The target is a sigma factor from Bacillales.

Target sequence: MDNDILVKKAQKGDGEAFIQLIRQYELILYRTAKQLGLKDEDIADLLQETVMTAFEKVNTLKKGQYFNTWICRILLNNCYRFMKKNKPLATMDETVLNNLSHQDFLTLELDEALTV

Starting minibinder sequence: MNREFEKFLTGLELAAEFLETGDASELLDFWRNNLSPKSKRLVERLMRSSGIKFEDFERKVSR

This is the structural model for those sequences.
Amino acid sequence: MDNDILVKKAQKGDGEAFIQLIRQYELILYRTAKQLGLKDEDIADLLQETVMTAFEKVNTLKKGQYFNTWICRILLNNCYRFMKKNKPLATMDETVLNNLSHQDFLTLELDEALTV
Amino acid sequence: MNREFEKFLTGLELAAEFLETGDASELLDFWRNNLSPKSKRLVERLMRSSGIKFEDFERKVSR
């Protein structure tokens, strides 16, 4: 499937093309959130927020071939914000905080994939 | 895969069909029986950003 064609259609408001893109990457998105130690109910909420943010911002994506890395960055940002806002540090802090401190490394790699 | 996320994606697919065809029958049935309150708000937000016929749909599901 040619992501560049689907991204261009989604950028023109084609909702079916956008959802087709999302279904290609839903397993990757789920695995990414799961690796951060999030519970399945929180993952569902964060994936839904990620999809909505991606829909609203898909026009900013310069090259459709990078859709995967781009939407993963949105997901990681949402997960990071959720972990900082919504958990008691005393009950989840060591495992979750270790994962959060590694996100700068992952975000840097995604930024490099998107800048060329 | 997460069952709530799959229901959300199905709801978005049916909303896209509604926006293209004008026929909300399948979306209304799925909406009433399967979508959580959070998913309903997100699908509603997507339909509003697409600018099409949401008021007709809203009348049919609001009681």

All structures and binding changes described here are computational predictions, not experimental observations.

Swap in p.Ala16Val and the design ends up a stronger predicted binder. In the binder's first helix, Ala16 rests against target Gly15 and Glu16. Valine keeps both contacts and also reaches target Ile19, so the gain probably comes from covering more nonpolar surface. This variant becomes the parent, the design on which further substitutions are made.

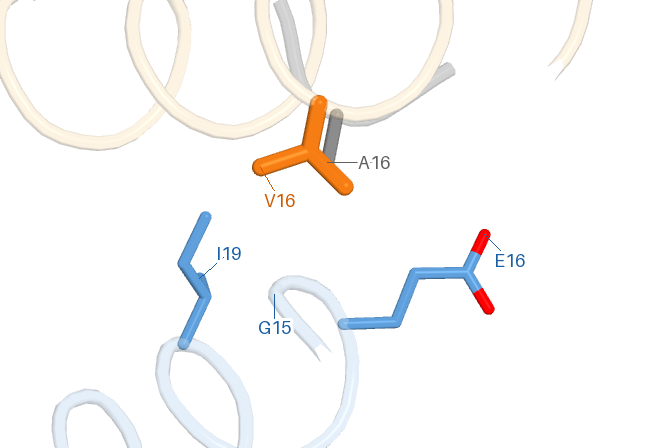
The p.Ala16Val site, with the old side chain in gray, the new one in orange, and target Gly15, Glu16 and Ile19 in blue. In every panel, a dashed line is a polar contact in that particular model; a bond that most other predictions lack is treated as absent in the text.

The p.Lys60Met variant's modelled grip on the target is about as tight as the parent's. Neither lysine nor methionine makes a lasting target contact from this position in the binder's fourth helix. The parent keeps Lys60.

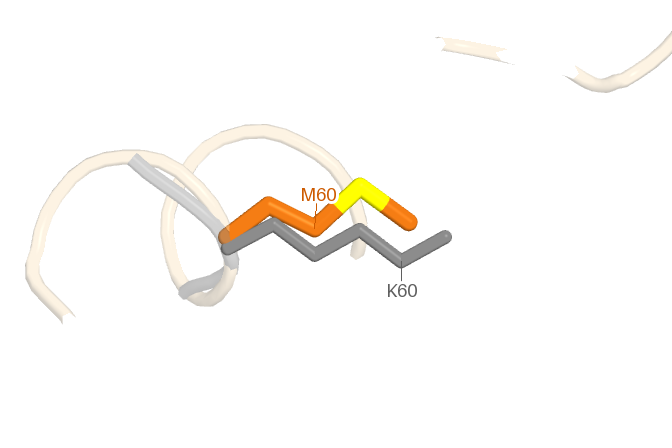
The p.Lys60Met site, with no target residue near enough to draw.

Computed against the parent, p.Leu12Gly is negative for binding. Binder Leu12 lies against target Ile19, whereas the glycine variant cannot be placed reliably on the target. Glycine removes the hydrophobic side chain and tends to destabilize helices, and either effect could explain the loss. Leu12 stays.

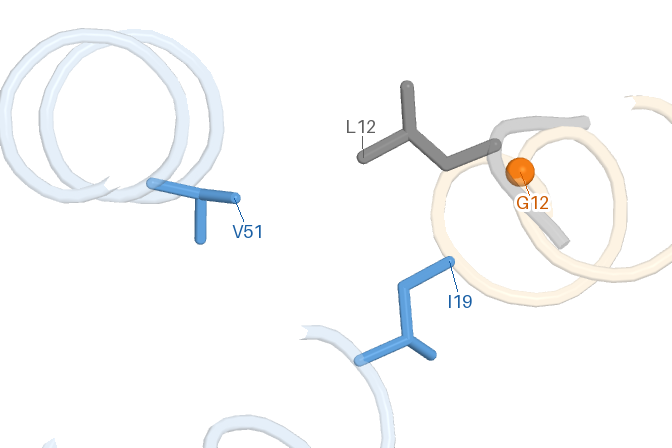
The p.Leu12Gly site with target Ile19 and Val51.

With p.Met1Trp, p.Asn2Arg and p.Val16His together, predicted affinity decreases. In the binder's opening loop, Met1 touches target Glu26 and Leu27, while tryptophan spreads across Leu27, Tyr30, Asp40 and Leu47. Binder Arg2 forms a salt bridge to target Glu26 but gives up asparagine's contacts with Tyr30 and Ala44 and its hydrogen bond to the Asp40 backbone. Binder His16 keeps target Gly15 and trades Glu16 and Ile19 for Phe55. Contacts shift elsewhere too, so the new interactions may come at the expense of the overall fit. No single substitution can be blamed, and none is kept.

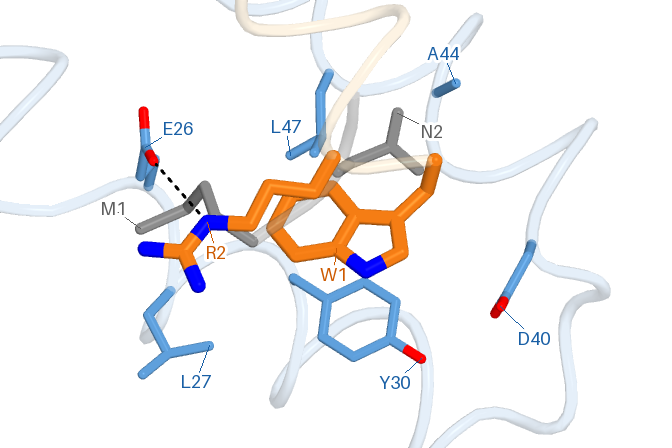
The p.Met1Trp and p.Asn2Arg sites with target Glu26, Leu27, Tyr30, Asp40, Ala44 and Leu47, the old binder superimposed on the new pose.

Introduce p.Phe8Gln and the design is predicted to bind far more weakly. From the first helix, binder Phe8 presses against target Gln48, Val51 and Met52; with glutamine, no dependable bound arrangement emerges. A flexible polar amide is probably a poor replacement for an aromatic ring on this largely nonpolar patch. Phe8 is retained.

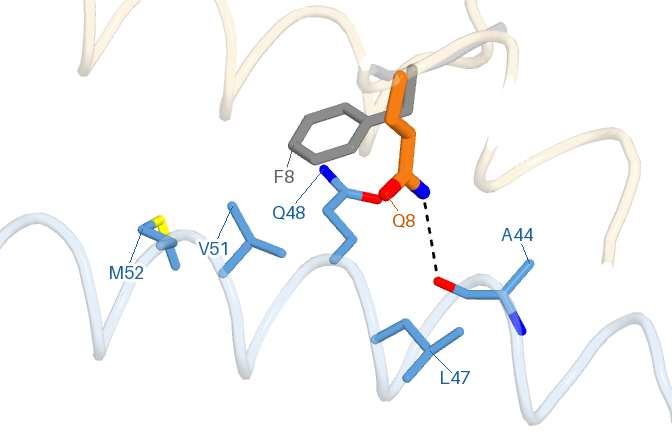
The p.Phe8Gln site with target Ala44, Leu47, Gln48, Val51 and Met52.

The variant combining p.Glu4Phe, p.Glu13Ile and p.Glu20Tyr has a far looser predicted grip. In the parent's first helix, Glu4 only grazes target Ala44 and Gln48, Glu13 contacts target Ile19 and pairs with Arg23, and Glu20 sits near the like charges of target Asp14 and Glu16. The variant's placement is uncertain. Losing the Arg23 salt bridge may outweigh any relief from repulsion, but the effects cannot be separated. All three glutamates stay.

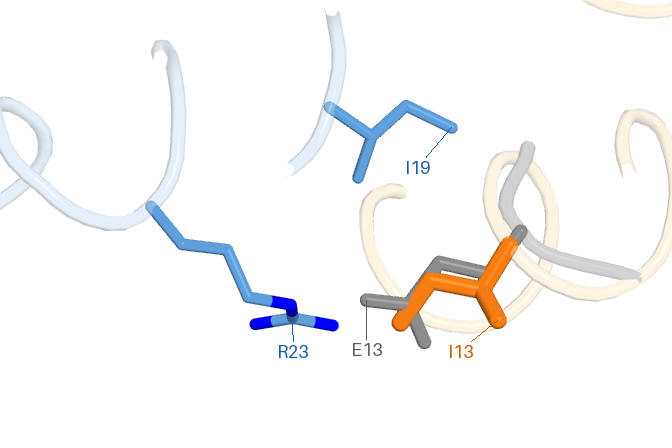
The p.Glu13Ile site with target Ile19 and Arg23, the variant superimposed on the parent's pose.

For p.Leu9Asp with p.Val16Leu, the computed outcome is strongly negative for binding. Binder Leu9 normally leans on target Ile22 and Arg23, and binder Val16 on target Gly15, Glu16 and Ile19, but the variant has no trustworthy bound structure. Burying a charged aspartate is chemically the more suspect change, although this pair cannot establish that. The parent is unchanged.

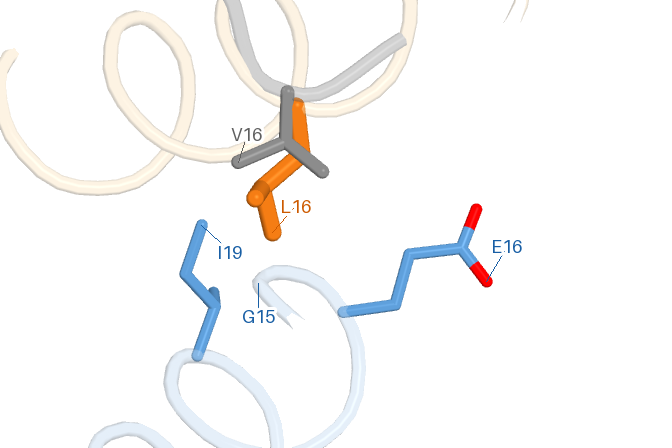
The p.Val16Leu site with target Gly15, Glu16 and Ile19, the variant superimposed on the parent's pose.

With p.Phe5Leu and p.Glu20Phe, predicted affinity falls far below the parent's. Binder Phe5 fits against target Leu47, Gln48 and Val51, while Glu20, at the other end of the same helix, borders target Glu16. The variant cannot be positioned with confidence. Leucine may underfill the ring's space, or phenylalanine may be ill suited to an acidic neighborhood. Neither is adopted.

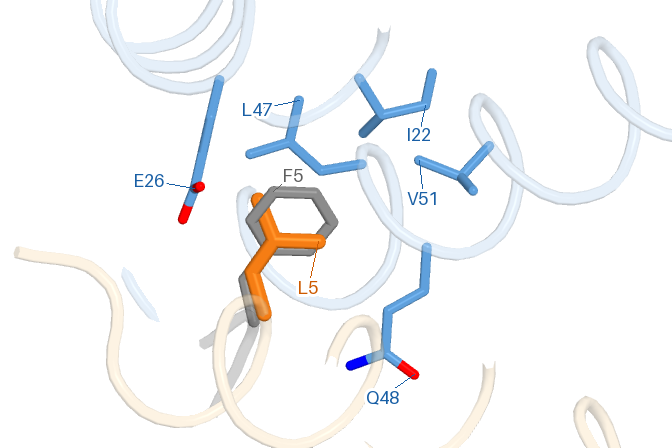
The p.Phe5Leu site with target Ile22, Glu26, Leu47, Gln48 and Val51.

Swap in p.Lys38Arg and the design is expected to bind much like the parent. In the binder's third helix, Lys38 touches target Asp45 and forms a salt bridge with Glu49. Arginine keeps these and adds a salt bridge to Asp45 and a hydrogen bond to its backbone. The cost of stripping water from these groups may offset their attraction. Lys38 remains in the parent.

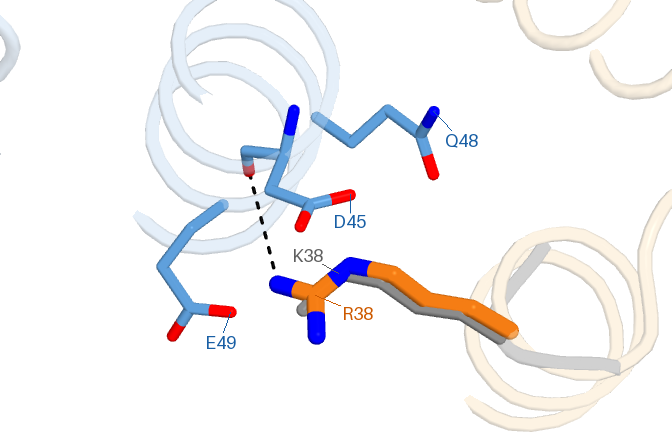
The p.Lys38Arg site with target Asp45, Gln48 and Glu49.

The variant carrying p.Val16Leu, p.Lys38Phe and p.Leu46Tyr has a tighter modelled grip. Binder Leu16 keeps target Gly15 and Glu16 but loses Ile19. In the binder's third helix, Phe38 gives up the salt bridge to lie across target Asp45, Gln48 and Glu49, and Tyr46 meets target Met52 as well as the Phe55 that leucine touches. Broader aromatic packing may be responsible, though the credit belongs to the set, which is carried forward whole. Leu16 is evidently tolerable here, adding to the suspicion that Asp9 caused the earlier loss.

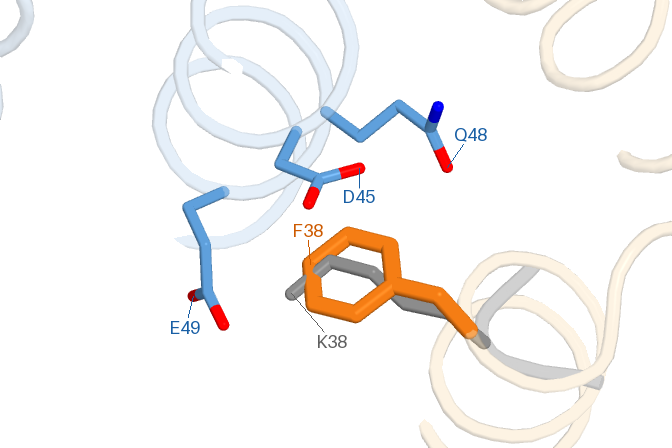
The p.Lys38Phe site with target Asp45, Gln48 and Glu49.

Computed against this new parent, p.Leu42Met is positive for binding. Both side chains reach target Gln48 and Met52 from the third helix, and binder Phe38 loses its contact with target Glu49. The contacts do not explain the gain, although flexible methionine may fit the same surface more closely. Met42 is kept.

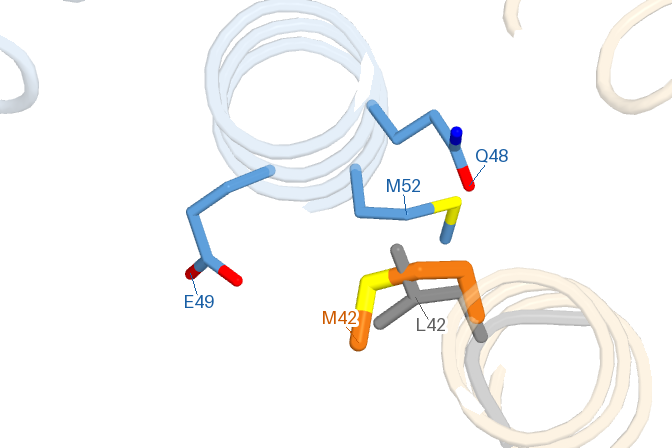
The p.Leu42Met site with target Gln48, Glu49 and Met52.

With p.Met1Ser, predicted affinity increases. Binder Met1 rests on target Tyr30 in the parent, whereas serine only brushes it, so added contact is not the reason. A small polar residue may simply suit the chain's end. Ser1 joins the parent.

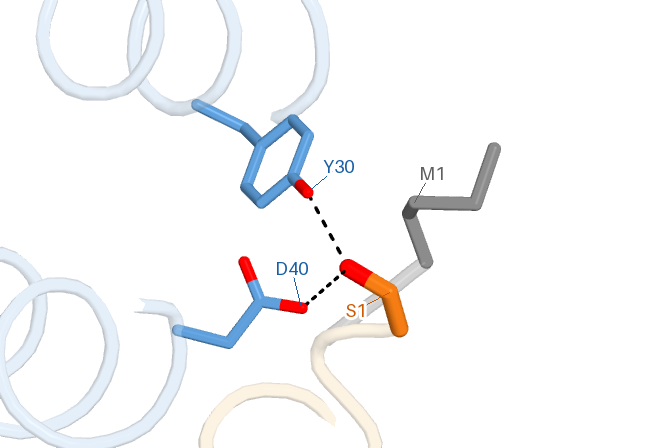
The p.Met1Ser site with target Tyr30 and Asp40, the old binder superimposed on the new pose.

Introduce p.Leu28Val and p.Tyr46Phe and the result is a stronger predicted binder. Position 28, in the binder's second helix, has no persistent target contact with either residue. Binder Phe46 meets target Met52 and Phe55 as tyrosine does, and binder Leu12 regains contact with target Ile19. Removing the hydroxyl may suit the nonpolar patch, or valine may adjust the fold. Both are carried forward.

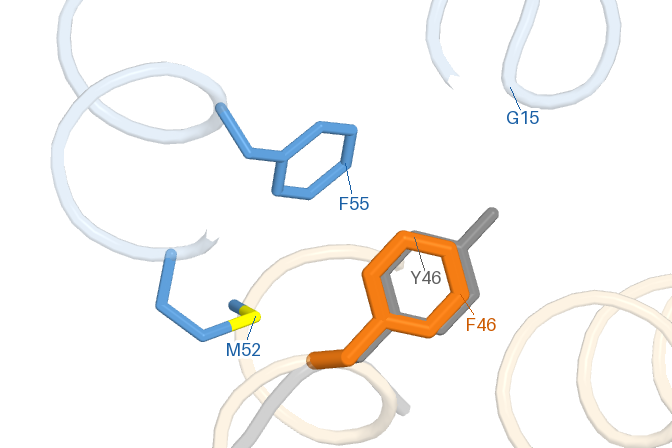
The p.Tyr46Phe site with target Gly15, Met52 and Phe55.

The variant with p.Glu6Arg and p.Arg63Asn has a predicted grip much like the parent's. In the first helix, binder Glu6 pairs with target Arg23 but lies near the like charge of Glu26. Arginine pairs with Glu26 instead, plausibly an even exchange of salt bridges. The binder's last residue makes no stable target contact in either form. Neither substitution is kept.

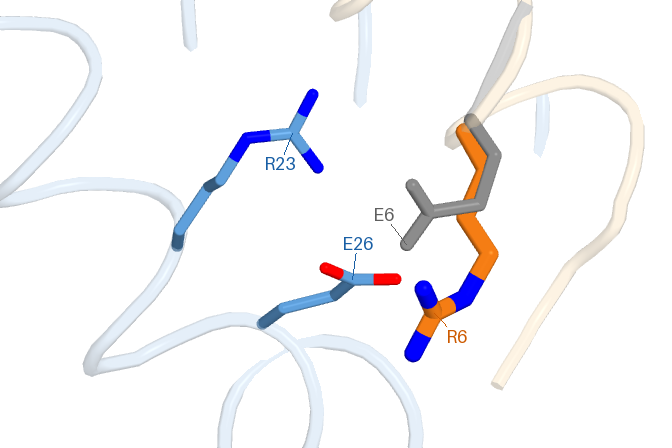
The p.Glu6Arg site with target Arg23 and Glu26.

For p.Asn2Leu, p.Glu6Arg and p.Ser49Ala, the computed outcome is negative for binding. Binder Leu2 still touches target Tyr30 but loses Ala44 and the hydrogen bond to the Asp40 backbone. Binder Arg6 again pairs with target Glu26, and Ala49, in the binder's third helix, preserves serine's contact with target Phe55. Since Arg6 also appears in a neutral variant, losing Asn2 is a plausible but unproven cause. The parent stands.

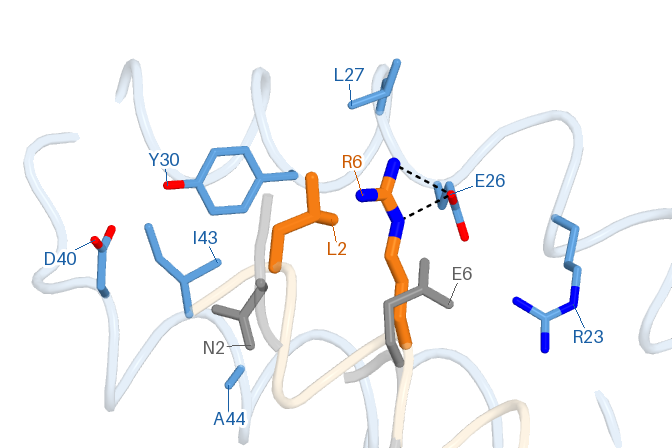
The p.Asn2Leu and p.Glu6Arg sites with target Arg23, Glu26, Leu27, Tyr30, Asp40, Ile43 and Ala44.

With p.Glu20Asp, predicted affinity roughly matches the parent's. Binder Glu20 lies near the negative charge of target Glu16, while the shorter aspartate has no lasting target contact. Repulsion here therefore seems to cost little, and Glu20 stays.

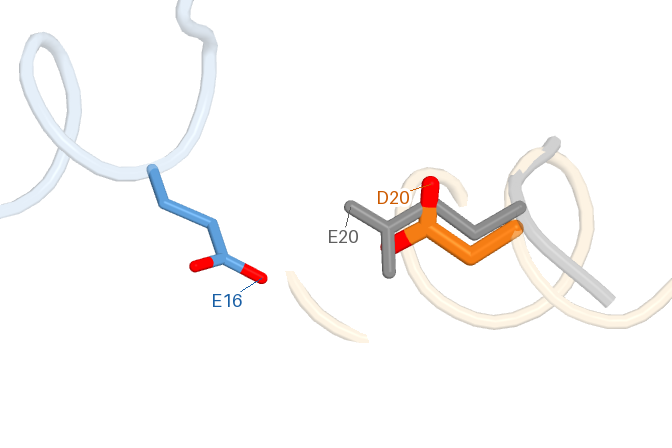
The p.Glu20Asp site with target Glu16.

The best design overall carries p.Met1Ser, p.Ala16Leu, p.Leu28Val, p.Lys38Phe, p.Leu42Met and p.Leu46Phe. It is predicted to bind far better than the starting design, through a confidently modelled interface.

Final minibinder sequence: SNREFEKFLTGLELALEFLETGDASELVDFWRNNLSPFSKRMVERFMRSSGIKFEDFERKVSR

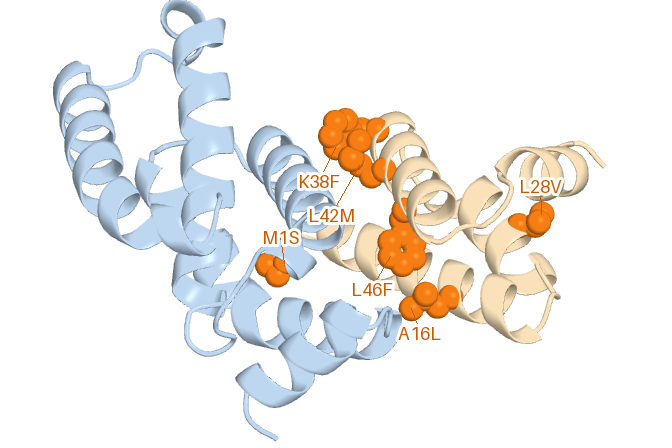
The final complex, with the target in pale blue, the binder in pale orange, and side chains that differ from the start as orange spheres.

Against this target, the predictions favor a hydrophobic face built from the binder's first and third helices. On the first, they favor aromatic Phe5 and Phe8 around target Gln48 and Val51, Leu9 and Leu12 against target Ile22 and Ile19, and valine or leucine at position 16 beside target Gly15. On the third, they favor Met42 against target Gln48 and Met52, flanked by Phe38 over target Asp45 and Phe46 over target Met52 and Phe55. Single substitutions support Phe8, Leu12, Val16 and Met42, along with a small Ser1; the rest is inferred from combinations.

The favored design also keeps polar links from binder Asn2 to the target Asp40 backbone and from binder Glu6 and Glu13 to target Arg23. Those from binder Ser39 to target Gln48 and from binder Arg45 to target Glu49 and Glu56 are present but untested. The predictions discourage shrinking the first helix's central hydrophobic residues or making them polar or charged, and suggest caution in replacing binder Asn2 or Glu13. They offer little reward for an extra salt bridge at binder position 38 or for easing repulsion at position 20.